Engineer: Let's start with the surface the binder covers. The target is a metal-binding protein from Pseudomonadota, and the sequence may be only one domain of it. What does that surface look like, given these two chains?
Target sequence: MLRLSRRAVLAGAPLLAGAPAAFAAAPALTVYKTASCGCCRGWITTMTRAGYRPQVVVVEDVTPFNNRYGVPFELSSCHLSTIGGYVVVGHTPPTDVARLLRERPKALGLTVPGMPLGSPGMEMPDGRREAYATLLLLPGGKTRVFAQHG
Starting binder sequence: MEEEVLERVERGLADHPEALEEFRRILRELGRPSEVRIDLYPAHLADPDDPLLGIRFVRYPDYYTLHVTFPARYGGDRTFLAQVTLEFPRQ

Modelled complex:
């Protein structure tokens, strides 16, 4: 039995078959990070607490993965993840990832560029935070605001 | 701005002459980076075993990356780390 689609080629994303409705046990969240990335660990902890199942792949450098998944350098971060056929860059809130997976827009994925203070894994003990946006990443390096966080 | 980031790396490495020399040597060999990014994060988020200062150079078929970590200030706060990533075309 084979399900070989001949042409599910958009954006090189891993395919997403309509899994059986088994409550979508959250799709595997693959996280590419360097060994020395403590804030990545904080993000991974946040994602685990939110019900995702991170699978960590330690790499020497995240840069080649940005190129592989179409993430422009200026929209990149300290780590990059994939889930459900989407790329998820940086400290993206788990609720935004959940919305992405629910809405399944035609896009490459999401990015929170850089390491904004107060984003998941970047919390300050004194509560200090920066305003930032989660951006929907579109082909050709284009973006739209997906969610605003203040 | 690329030059601002490079100057910030030099200042961040000023008290670490071996690292500063290595950084300068790499820039002399490779020329101007094609891409530069600096990220700042609170030092308390670093793993306990991670170095708070370091230079890591990685070669790829079509480009190089240089990664520099050093203690930095953010908004007057001295408890941050800078992570700078430079990309160089391979000629």
């Amino acid at each position: 039995m084979l399900r070989l689609s001949r042409r599910a080629v958009l954006a090189g994303a891993p395919l997403l078959a309509g899994a059986p409705a088994a409550f979508a046990a959250a799709p595997a969240l693959t996280v590419y990070k360097t060994a020395s990335c403590g804030c990545c660990r904080g993000w991974i902890t946040t994602m685990t607490r939110a019900g995702y199942r991170p699978q960590v792949v330690v790499v020497e450098d995240v840069t080649p993965f940005n190129n592989r998944y179409g993430v422009p350098f200026e929209l990149s971060s300290c780590h990059l993840s994939t889930i459900g056929g989407y790329v998820v860059v940086g400290h993206t809130p788990p609720t935004d990832v959940a919305r992405l997976l629910r809405e399944r827009p035609k896009a490459l994925g999401l990015t929170v560029p850089g390491m904004p203070l107060g984003s998941p894994g970047m919390e300050m003990p004194d509560g200090r935070r920066e305003a930032y946006a989660t951006l929907l990443l579109l082909p050709g390096g284009k973006t739209r605001v997906f969610a605003q966080h203040g | 701005m690329e030059e601002e980031v490079l100057e910030r790396v030099e200042r961040g490495l000023a008290d670490h002459p071996e690292a500063l020399e290595e950084f300068r040597r790499i820039l002399r060999e490779l020329g101007r980076p094609s891409e530069v990014r600096i990220d700042l994060y609170p030092a308390h988020l670093a793993d306990p075993d991670d170095p708070l200062l370091g230079i890591r150079f990685v070669r790829y078929p079509d480009y190089y990356t240089l990664h520099v970590t050093f203690p930095a200030r953010y908004g007057g706060d001295r408890t941050f780390l800078a992570q700078v990533t430079l990309e160089f075309p391979r000629q």

Analyst: It is a patchwork of helices and loops. The target's Phe73 sits near Ser76 and Ser77 at one end; Met115, Leu117, Met122 and Met124 form a greasy stretch; and Glu60, Asp61, Arg41, Arg128 and Glu130 add charge. The binder, a 91-residue minibinder, meets it mostly with its strands and the loops between them. Every structure and every binding outcome discussed here is computed; none has been measured.

Engineer: Could you give me your verdict on Asp77Tyr: a predicted help, a hindrance, or neither for binding the target?

Analyst: Neither, really; predicted binding is about the same, so the template stays as it was. In the template, Asp77, in a binder loop, forms a salt bridge with the target's Arg128. Tyr77 gives that up but packs on Met124 and Arg128 and hydrogen-bonds to Asp126. The new packing plausibly offsets the lost charge pairing.

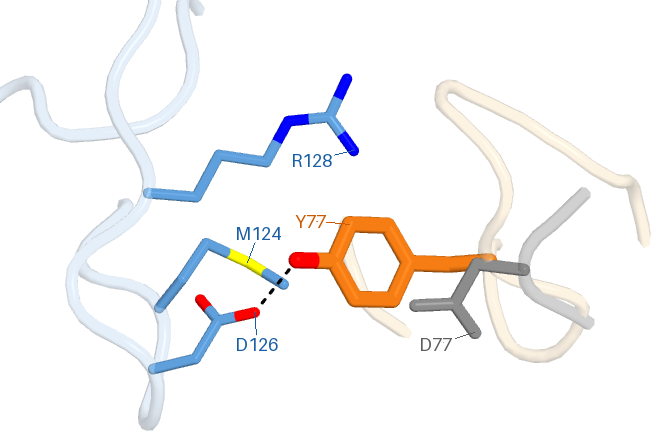
Asp77Tyr in close-up, with the old side chain in gray, the new one in orange and the target's Met124, Asp126 and Arg128 in blue. These views use one predicted model apiece and draw its polar contacts as dashes; only those that persist from model to model count as bonds in the text.

Engineer: Relative to the template, is the Val36Tyr variant predicted to be a tighter or a looser binder?

Analyst: Neither; predicted affinity matches the template, which is kept. Position 36 is on the binder's first strand, at the fringe of the interface. Valine only grazes the target's Phe73, and so does the larger tyrosine. The added aromatic bulk finds no new partner, which may be why little changes.

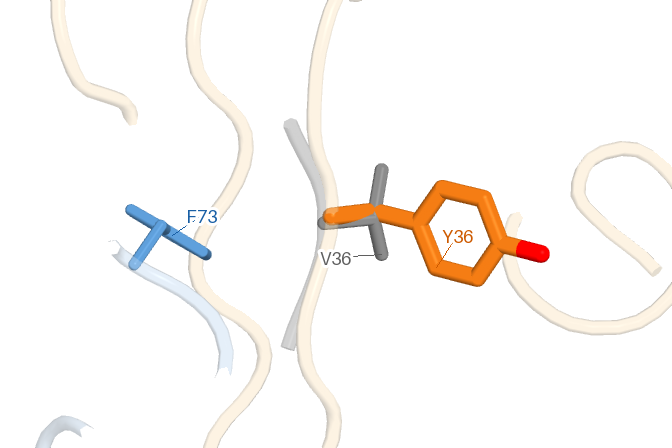
Val36Tyr in close-up beside the target's Phe73.

Engineer: Is Arg37Thr + His67Arg predicted to be deleterious to binding of the target?

Analyst: Yes, severely; the variant is predicted to bind far worse and is dropped. In the template, Arg37 on strand 1 packs on the target's Phe73 and hydrogen-bonds to Ser76, while His67 on strand 3 hydrogen-bonds to Asp61. With both changed, the model settles on no reliable bound arrangement, so there are no new contacts to compare. Threonine is too short to replace arginine's reach, a possible factor, but the pair cannot be separated.

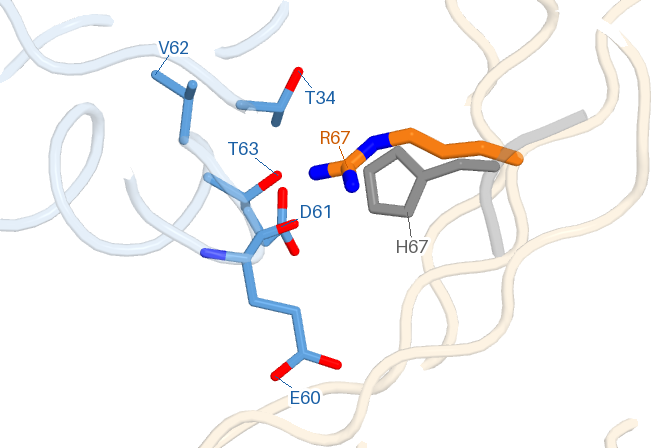
His67Arg in close-up, with the variant laid onto the earlier design's pose near the target's Thr34, Glu60, Asp61, Val62 and Thr63.

Engineer: True or false: the Asp47Asn variant is predicted to outperform the template.

Analyst: False; the two are predicted to tie, and the template stands. Asp47, in a binder loop, forms a salt bridge with the target's Arg41. Asn47 keeps a hydrogen bond to Arg41 and adds one to the backbone of Ala35; elsewhere, the binder's Arg37 also packs on Ser77. Polar contacts may be making up for the missing charge.

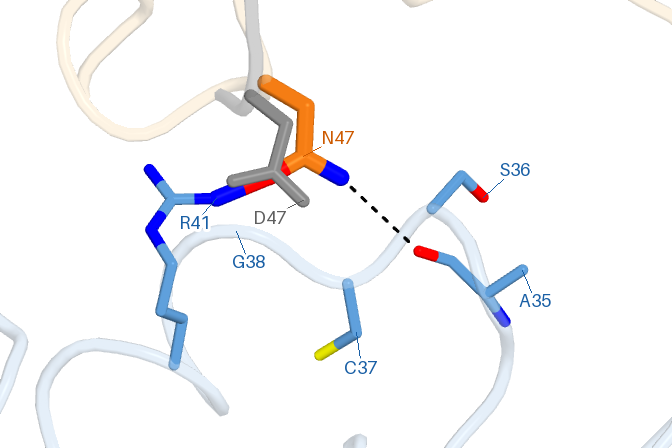
Asp47Asn in close-up, with the target's Ala35, Ser36, Cys37, Gly38 and Arg41.

Engineer: What is your verdict on Glu35Lys: a predicted help, a hindrance, or neither?

Analyst: A help; predicted binding is better, and Lys35 joins the template. Position 35 is on strand 1, and both glutamate and lysine pack on the target's Phe73. What changes is the charge, and the neighboring Arg37 gains a hydrogen bond to the backbone of Phe73. A positive side chain probably suits the face of an aromatic ring better than a negative one.

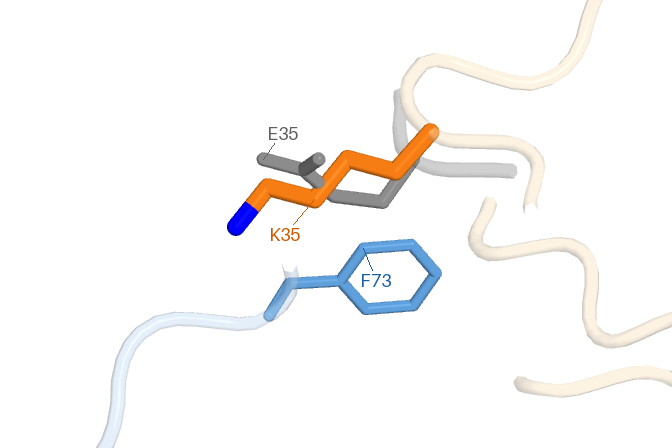
Glu35Lys in close-up against the target's Phe73.

Engineer: With Lys35 in place, is the His44Arg variant predicted to be tighter or looser than the template?

Analyst: Neither; it is predicted to bind about equally well, and the template keeps His44. This loop residue packs on the target's Pro125. Arg44 preserves that packing and adds a hydrogen bond to the backbone of Glu123. The contacts alone don't explain why the extra bond brings no predicted gain.

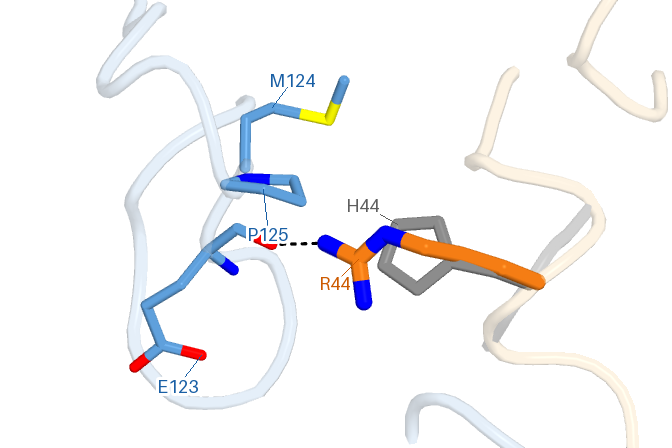
His44Arg in close-up, with the target's Glu123, Met124 and Pro125.

Engineer: Is Val36His + Tyr74Trp predicted to be deleterious to binding?

Analyst: Yes, it is predicted to bind worse, so neither mutation is kept. His36 grazes the target's Phe73 just as valine does. Tyr74, in a loop, packs on Leu117 and hydrogen-bonds to Glu130; Trp74 loses both and packs on Arg128 instead. Arg37 also stops packing on Ser76. The missing tyrosine hydroxyl is a reasonable suspect, but this pair alone cannot prove it.

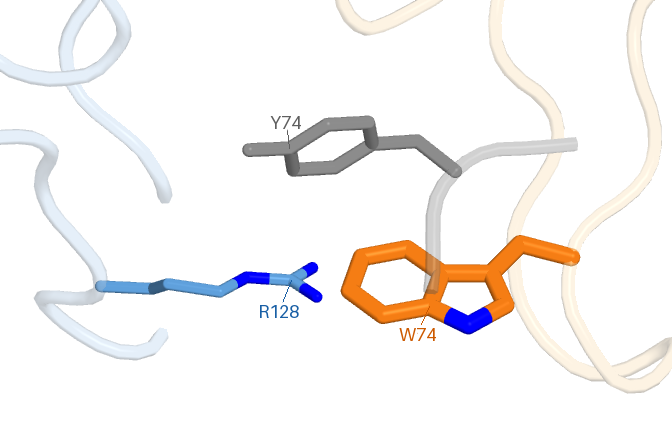
Tyr74Trp in close-up, with the old binder laid onto the new pose near the target's Arg128.

Engineer: Then take that mutation alone. True or false: the Tyr74Trp variant is predicted to outperform the template.

Analyst: False; it is predicted to underperform, and Tyr74 stays. Here Trp74 does keep its packing on the target's Leu117, and the binder's Tyr41 gains packing on Cys39. The hydrogen bond to Glu130 is still missing. So tryptophan is unfavorable here even without a change at position 36, and loss of that polar contact is a likely reason.

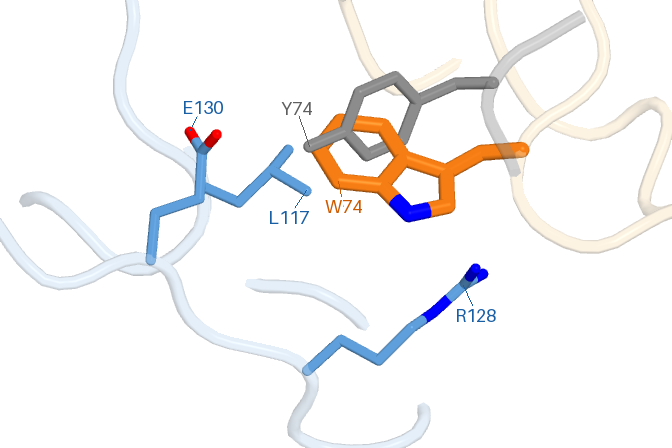
Tyr74Trp on its own in close-up, with the target's Leu117, Arg128 and Glu130.

Engineer: Your verdict on Tyr41Trp + Asp50Ala: a predicted help, a hindrance, or neither?

Analyst: A hindrance; predicted binding is worse, and the template is unchanged. Tyr41, on strand 1, packs on the target's Met115 and Met122; Trp41 keeps both and spreads onto Cys37 and Cys39. In its loop, residue 50 packs on Ser36 before and after. Meanwhile, Arg37 loses its hydrogen bond to the backbone of Phe73. That loss may contribute, though the two mutations remain entangled.

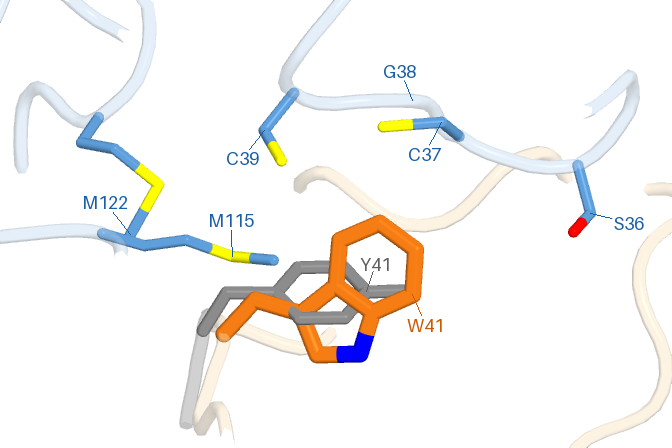
Tyr41Trp in close-up, with the target's Ser36, Cys37, Gly38, Cys39, Met115 and Met122.

Engineer: Relative to the template, is the Arg37Glu + His44Tyr variant predicted to be tighter or looser?

Analyst: Far looser, by prediction, and it is discarded. The template's Arg37 packs on the target's Phe73 and Ser76 and hydrogen-bonds to Ser76 and the backbone of Phe73; His44 packs on Pro125. The variant yields no dependable bound arrangement, so its contacts can't be read. Reversing the charge at position 37 may be costly, but His44Tyr was not tested separately.

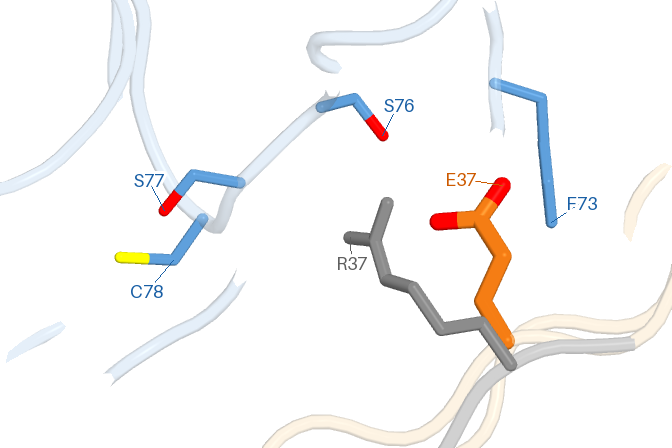
Arg37Glu in close-up, with the variant laid onto the earlier design's pose near the target's Phe73, Ser76, Ser77 and Cys78.

Engineer: Is Glu87Val predicted to be deleterious to binding of the target?

Analyst: No, it is advantageous; predicted binding is better, and Val87 enters the template alongside Lys35. Position 87 is on strand 4. Glutamate there only brushes the target's Thr63 and Phe73, whereas valine packs on Phe73. A nonpolar side chain is likely a better match for that ring than a charged one.

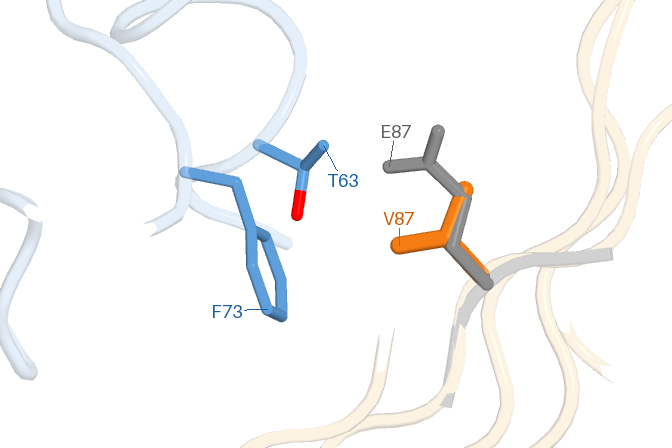
Glu87Val in close-up, with the target's Thr63 and Phe73.

Engineer: True or false: the Arg73Pro + Ala82Asn variant is predicted to outperform the template.

Analyst: False; it is predicted to fall far short, so the template holds. Neither position, one in a loop and one on strand 4, steadily touches the target before or after. Yet nearby Tyr74 loses its contacts with Leu117 and Glu130, and Asp77 loses its salt bridge with Arg128. Proline restricts the backbone and may disturb that loop, though Asn82 could also contribute.

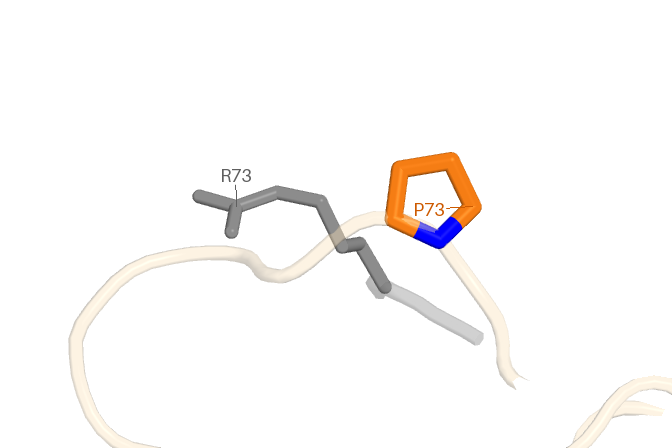
Arg73Pro in close-up, with no target residue close enough to be drawn.

Engineer: What about Pro42Phe: a predicted help, a hindrance, or neither?

Analyst: A major hindrance; predicted binding is far worse, and Pro42 remains. On strand 1, proline packs on the target's Leu117 and Met124. Phe42 holds Met124 and reaches Glu123 but loses Leu117, and the binder's Leu45 no longer packs on Met122. The larger ring probably fits poorly in a space that suits compact proline.

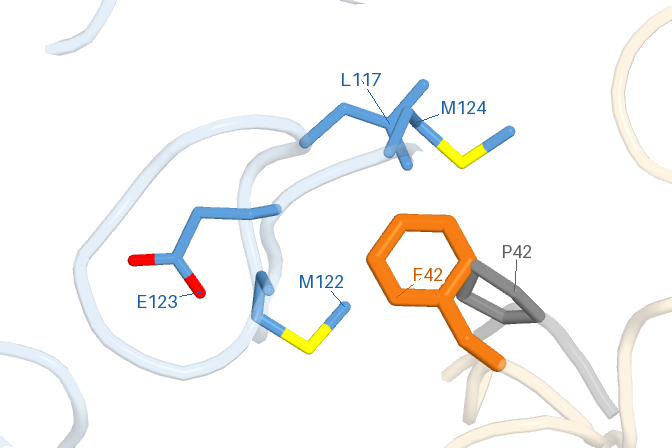
Pro42Phe in close-up, with the target's Leu117, Met122, Glu123 and Met124.

Engineer: Is the Tyr63Thr + Tyr74Lys variant predicted to be tighter or looser than the template?

Analyst: Looser; predicted binding is worse, and both tyrosines stay. Lys74 still packs on the target's Leu117 and forms a salt bridge with Glu130. On strand 3, Tyr63 had packed on the target's Thr63 and hydrogen-bonded to Asn67; its threonine replacement makes no steady contact. The binder's Thr65 also loses its contacts with Asp61 and the target's Thr63. The shorter side chain at position 63 is a plausible cause, but the pair leaves that open.

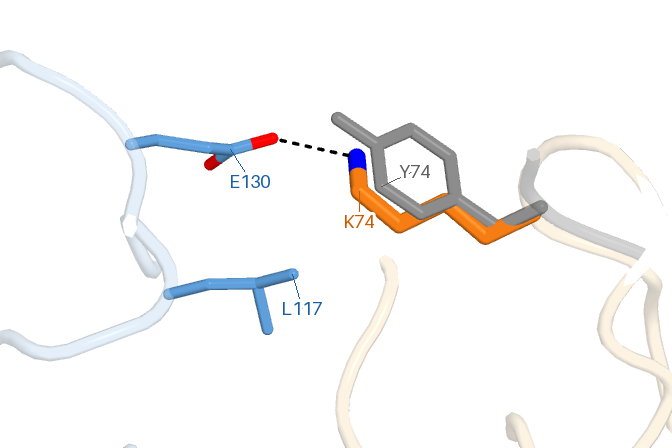
Tyr74Lys in close-up, with the target's Leu117 and Glu130.

Engineer: Is Asp39Leu + Asp47Leu predicted to be deleterious to binding?

Analyst: No, it is advantageous; predicted binding improves, and both leucines are carried forward. On strand 1, Asp39 packs only on the target's Met115; Leu39 covers Ser77, Cys78, Gly114 and Met115. In its loop, Leu47 swaps a salt bridge with Arg41 for packing on it. Arg37 loses its hydrogen bond to the backbone of Phe73 and its packing on Ser76. Broader nonpolar contact at position 39 may outweigh these losses, but each leucine's share is unknown.

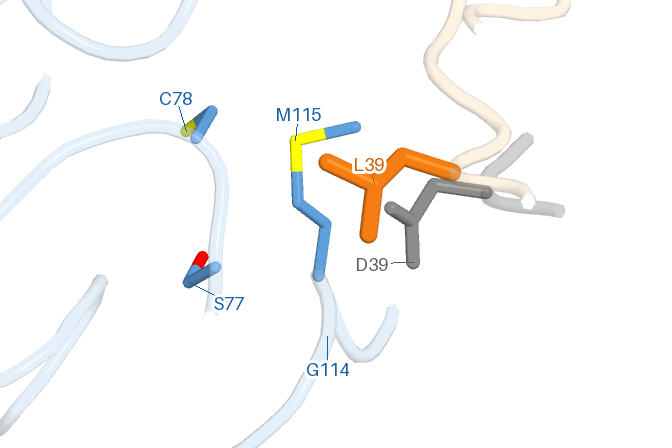
Asp39Leu in close-up, with the target's Ser77, Cys78, Gly114 and Met115.

Engineer: True or false: the Tyr41His variant is predicted to outperform this new template.

Analyst: False; the two are predicted to tie, and Tyr41 is retained. His41 keeps packing on the target's Met115, loses Met122 and picks up Cys39. Around it, His44 gains packing on Met124 while Pro42 loses Leu117. The gains and losses may roughly cancel.

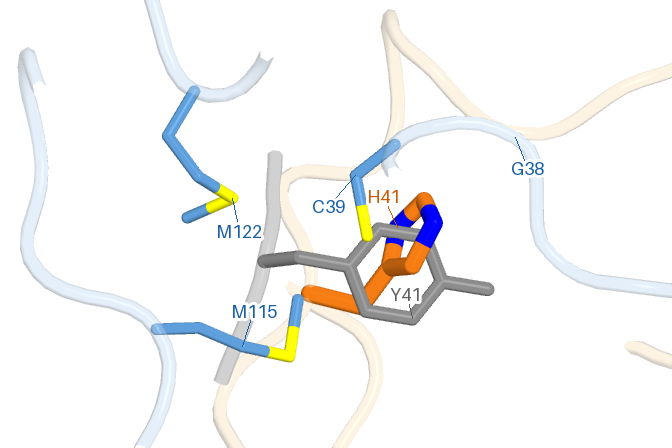
Tyr41His in close-up, with the target's Gly38, Cys39, Met115 and Met122.

Engineer: Your verdict on Arg56Asn + Tyr63Leu: a predicted help, a hindrance, or neither?

Analyst: A hindrance; predicted binding is worse, and the template is unchanged. Arg56, on strand 2, hydrogen-bonds to the backbone of the target's Glu60, while Asn56 merely grazes that residue. Leu63 loses tyrosine's packing on the target's Thr63 and its hydrogen bond to Asn67. Leucine has no hydroxyl to make such a bond, a possible contributor, but two contacts weaken at once.

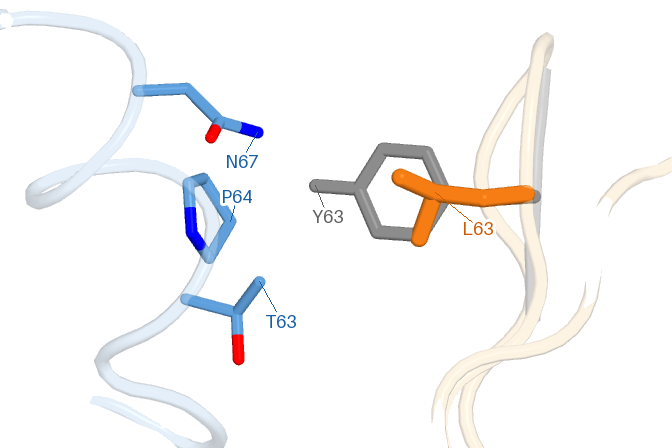
Tyr63Leu in close-up, with the target's Thr63, Pro64 and Asn67.

Engineer: Then consider position 56 alone. Is the Arg56Ile variant predicted to be tighter or looser than the template?

Analyst: Neither; predicted affinity is about the same, and Arg56 stays. Isoleucine cannot make arginine's hydrogen bond to the backbone of Glu60 and has no steady contact with the target. That bond therefore seems dispensable in the model. This shifts suspicion for the previous result toward Tyr63Leu, without settling it, since asparagine is not isoleucine.

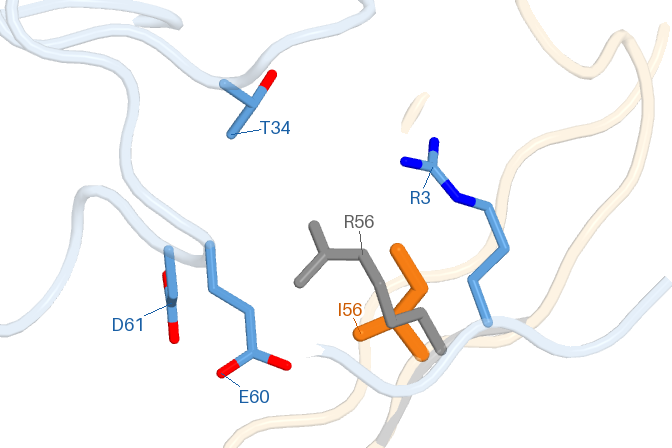
Arg56Ile in close-up, with the target's Arg3, Thr34, Glu60 and Asp61.

Engineer: Which design stands as the overall best?

Analyst: The template carrying Glu35Lys, Glu87Val, Asp39Leu and Asp47Leu. It is predicted to bind far better than the starting design, with a confidently modelled interface.
Best binder sequence: MEEEVLERVERGLADHPEALEEFRRILRELGRPSKVRILLYPAHLALPDDPLLGIRFVRYPDYYTLHVTFPARYGGDRTFLAQVTLVFPRQ

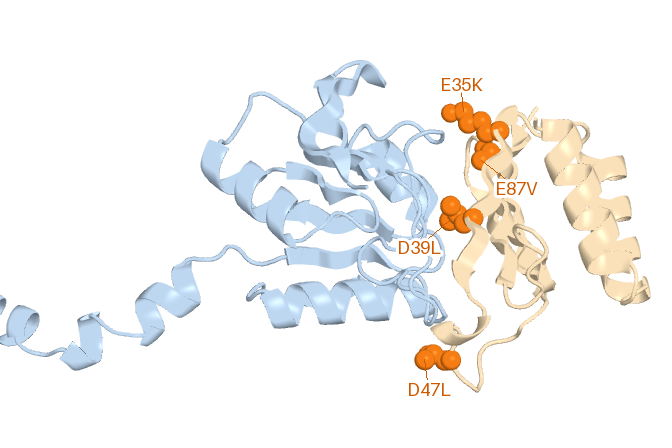
The whole final complex, with the target in pale blue, the binder in pale orange and the side chains that differ from the start as orange spheres.

Engineer: So what does this target want from a binder?

Analyst: Around the target's Phe73, the predictions favor a positive or nonpolar side chain over glutamate: Lys35 and Val87 each help on their own. Arg37 also belongs to this patch. Both variants that replace it fare far worse, but each carries a second mutation, so keeping it is prudent rather than proven.

Beside Met115, Ser77, Cys78 and Gly114, leucine at position 39 looks favorable, with the caveat that Asp47Leu arrived with it. Near Leu117 and Met124, keep compact Pro42 and avoid phenylalanine there. Keep Tyr74, which both packs on Leu117 and hydrogen-bonds to Glu130; tryptophan is predicted to be worse. Tyr63 probably deserves the same care, though its replacements were never tested alone.

Other positions look more forgiving: Val36Tyr, Tyr41His, His44Arg, Arg56Ile and Asp77Tyr are all predicted to be neutral. That tolerance covers those particular substitutions, not every possible one. Finally, be wary of altering residues that don't touch the target: Arg73Pro + Ala82Asn coincides with lost contacts nearby and a large predicted drop in binding.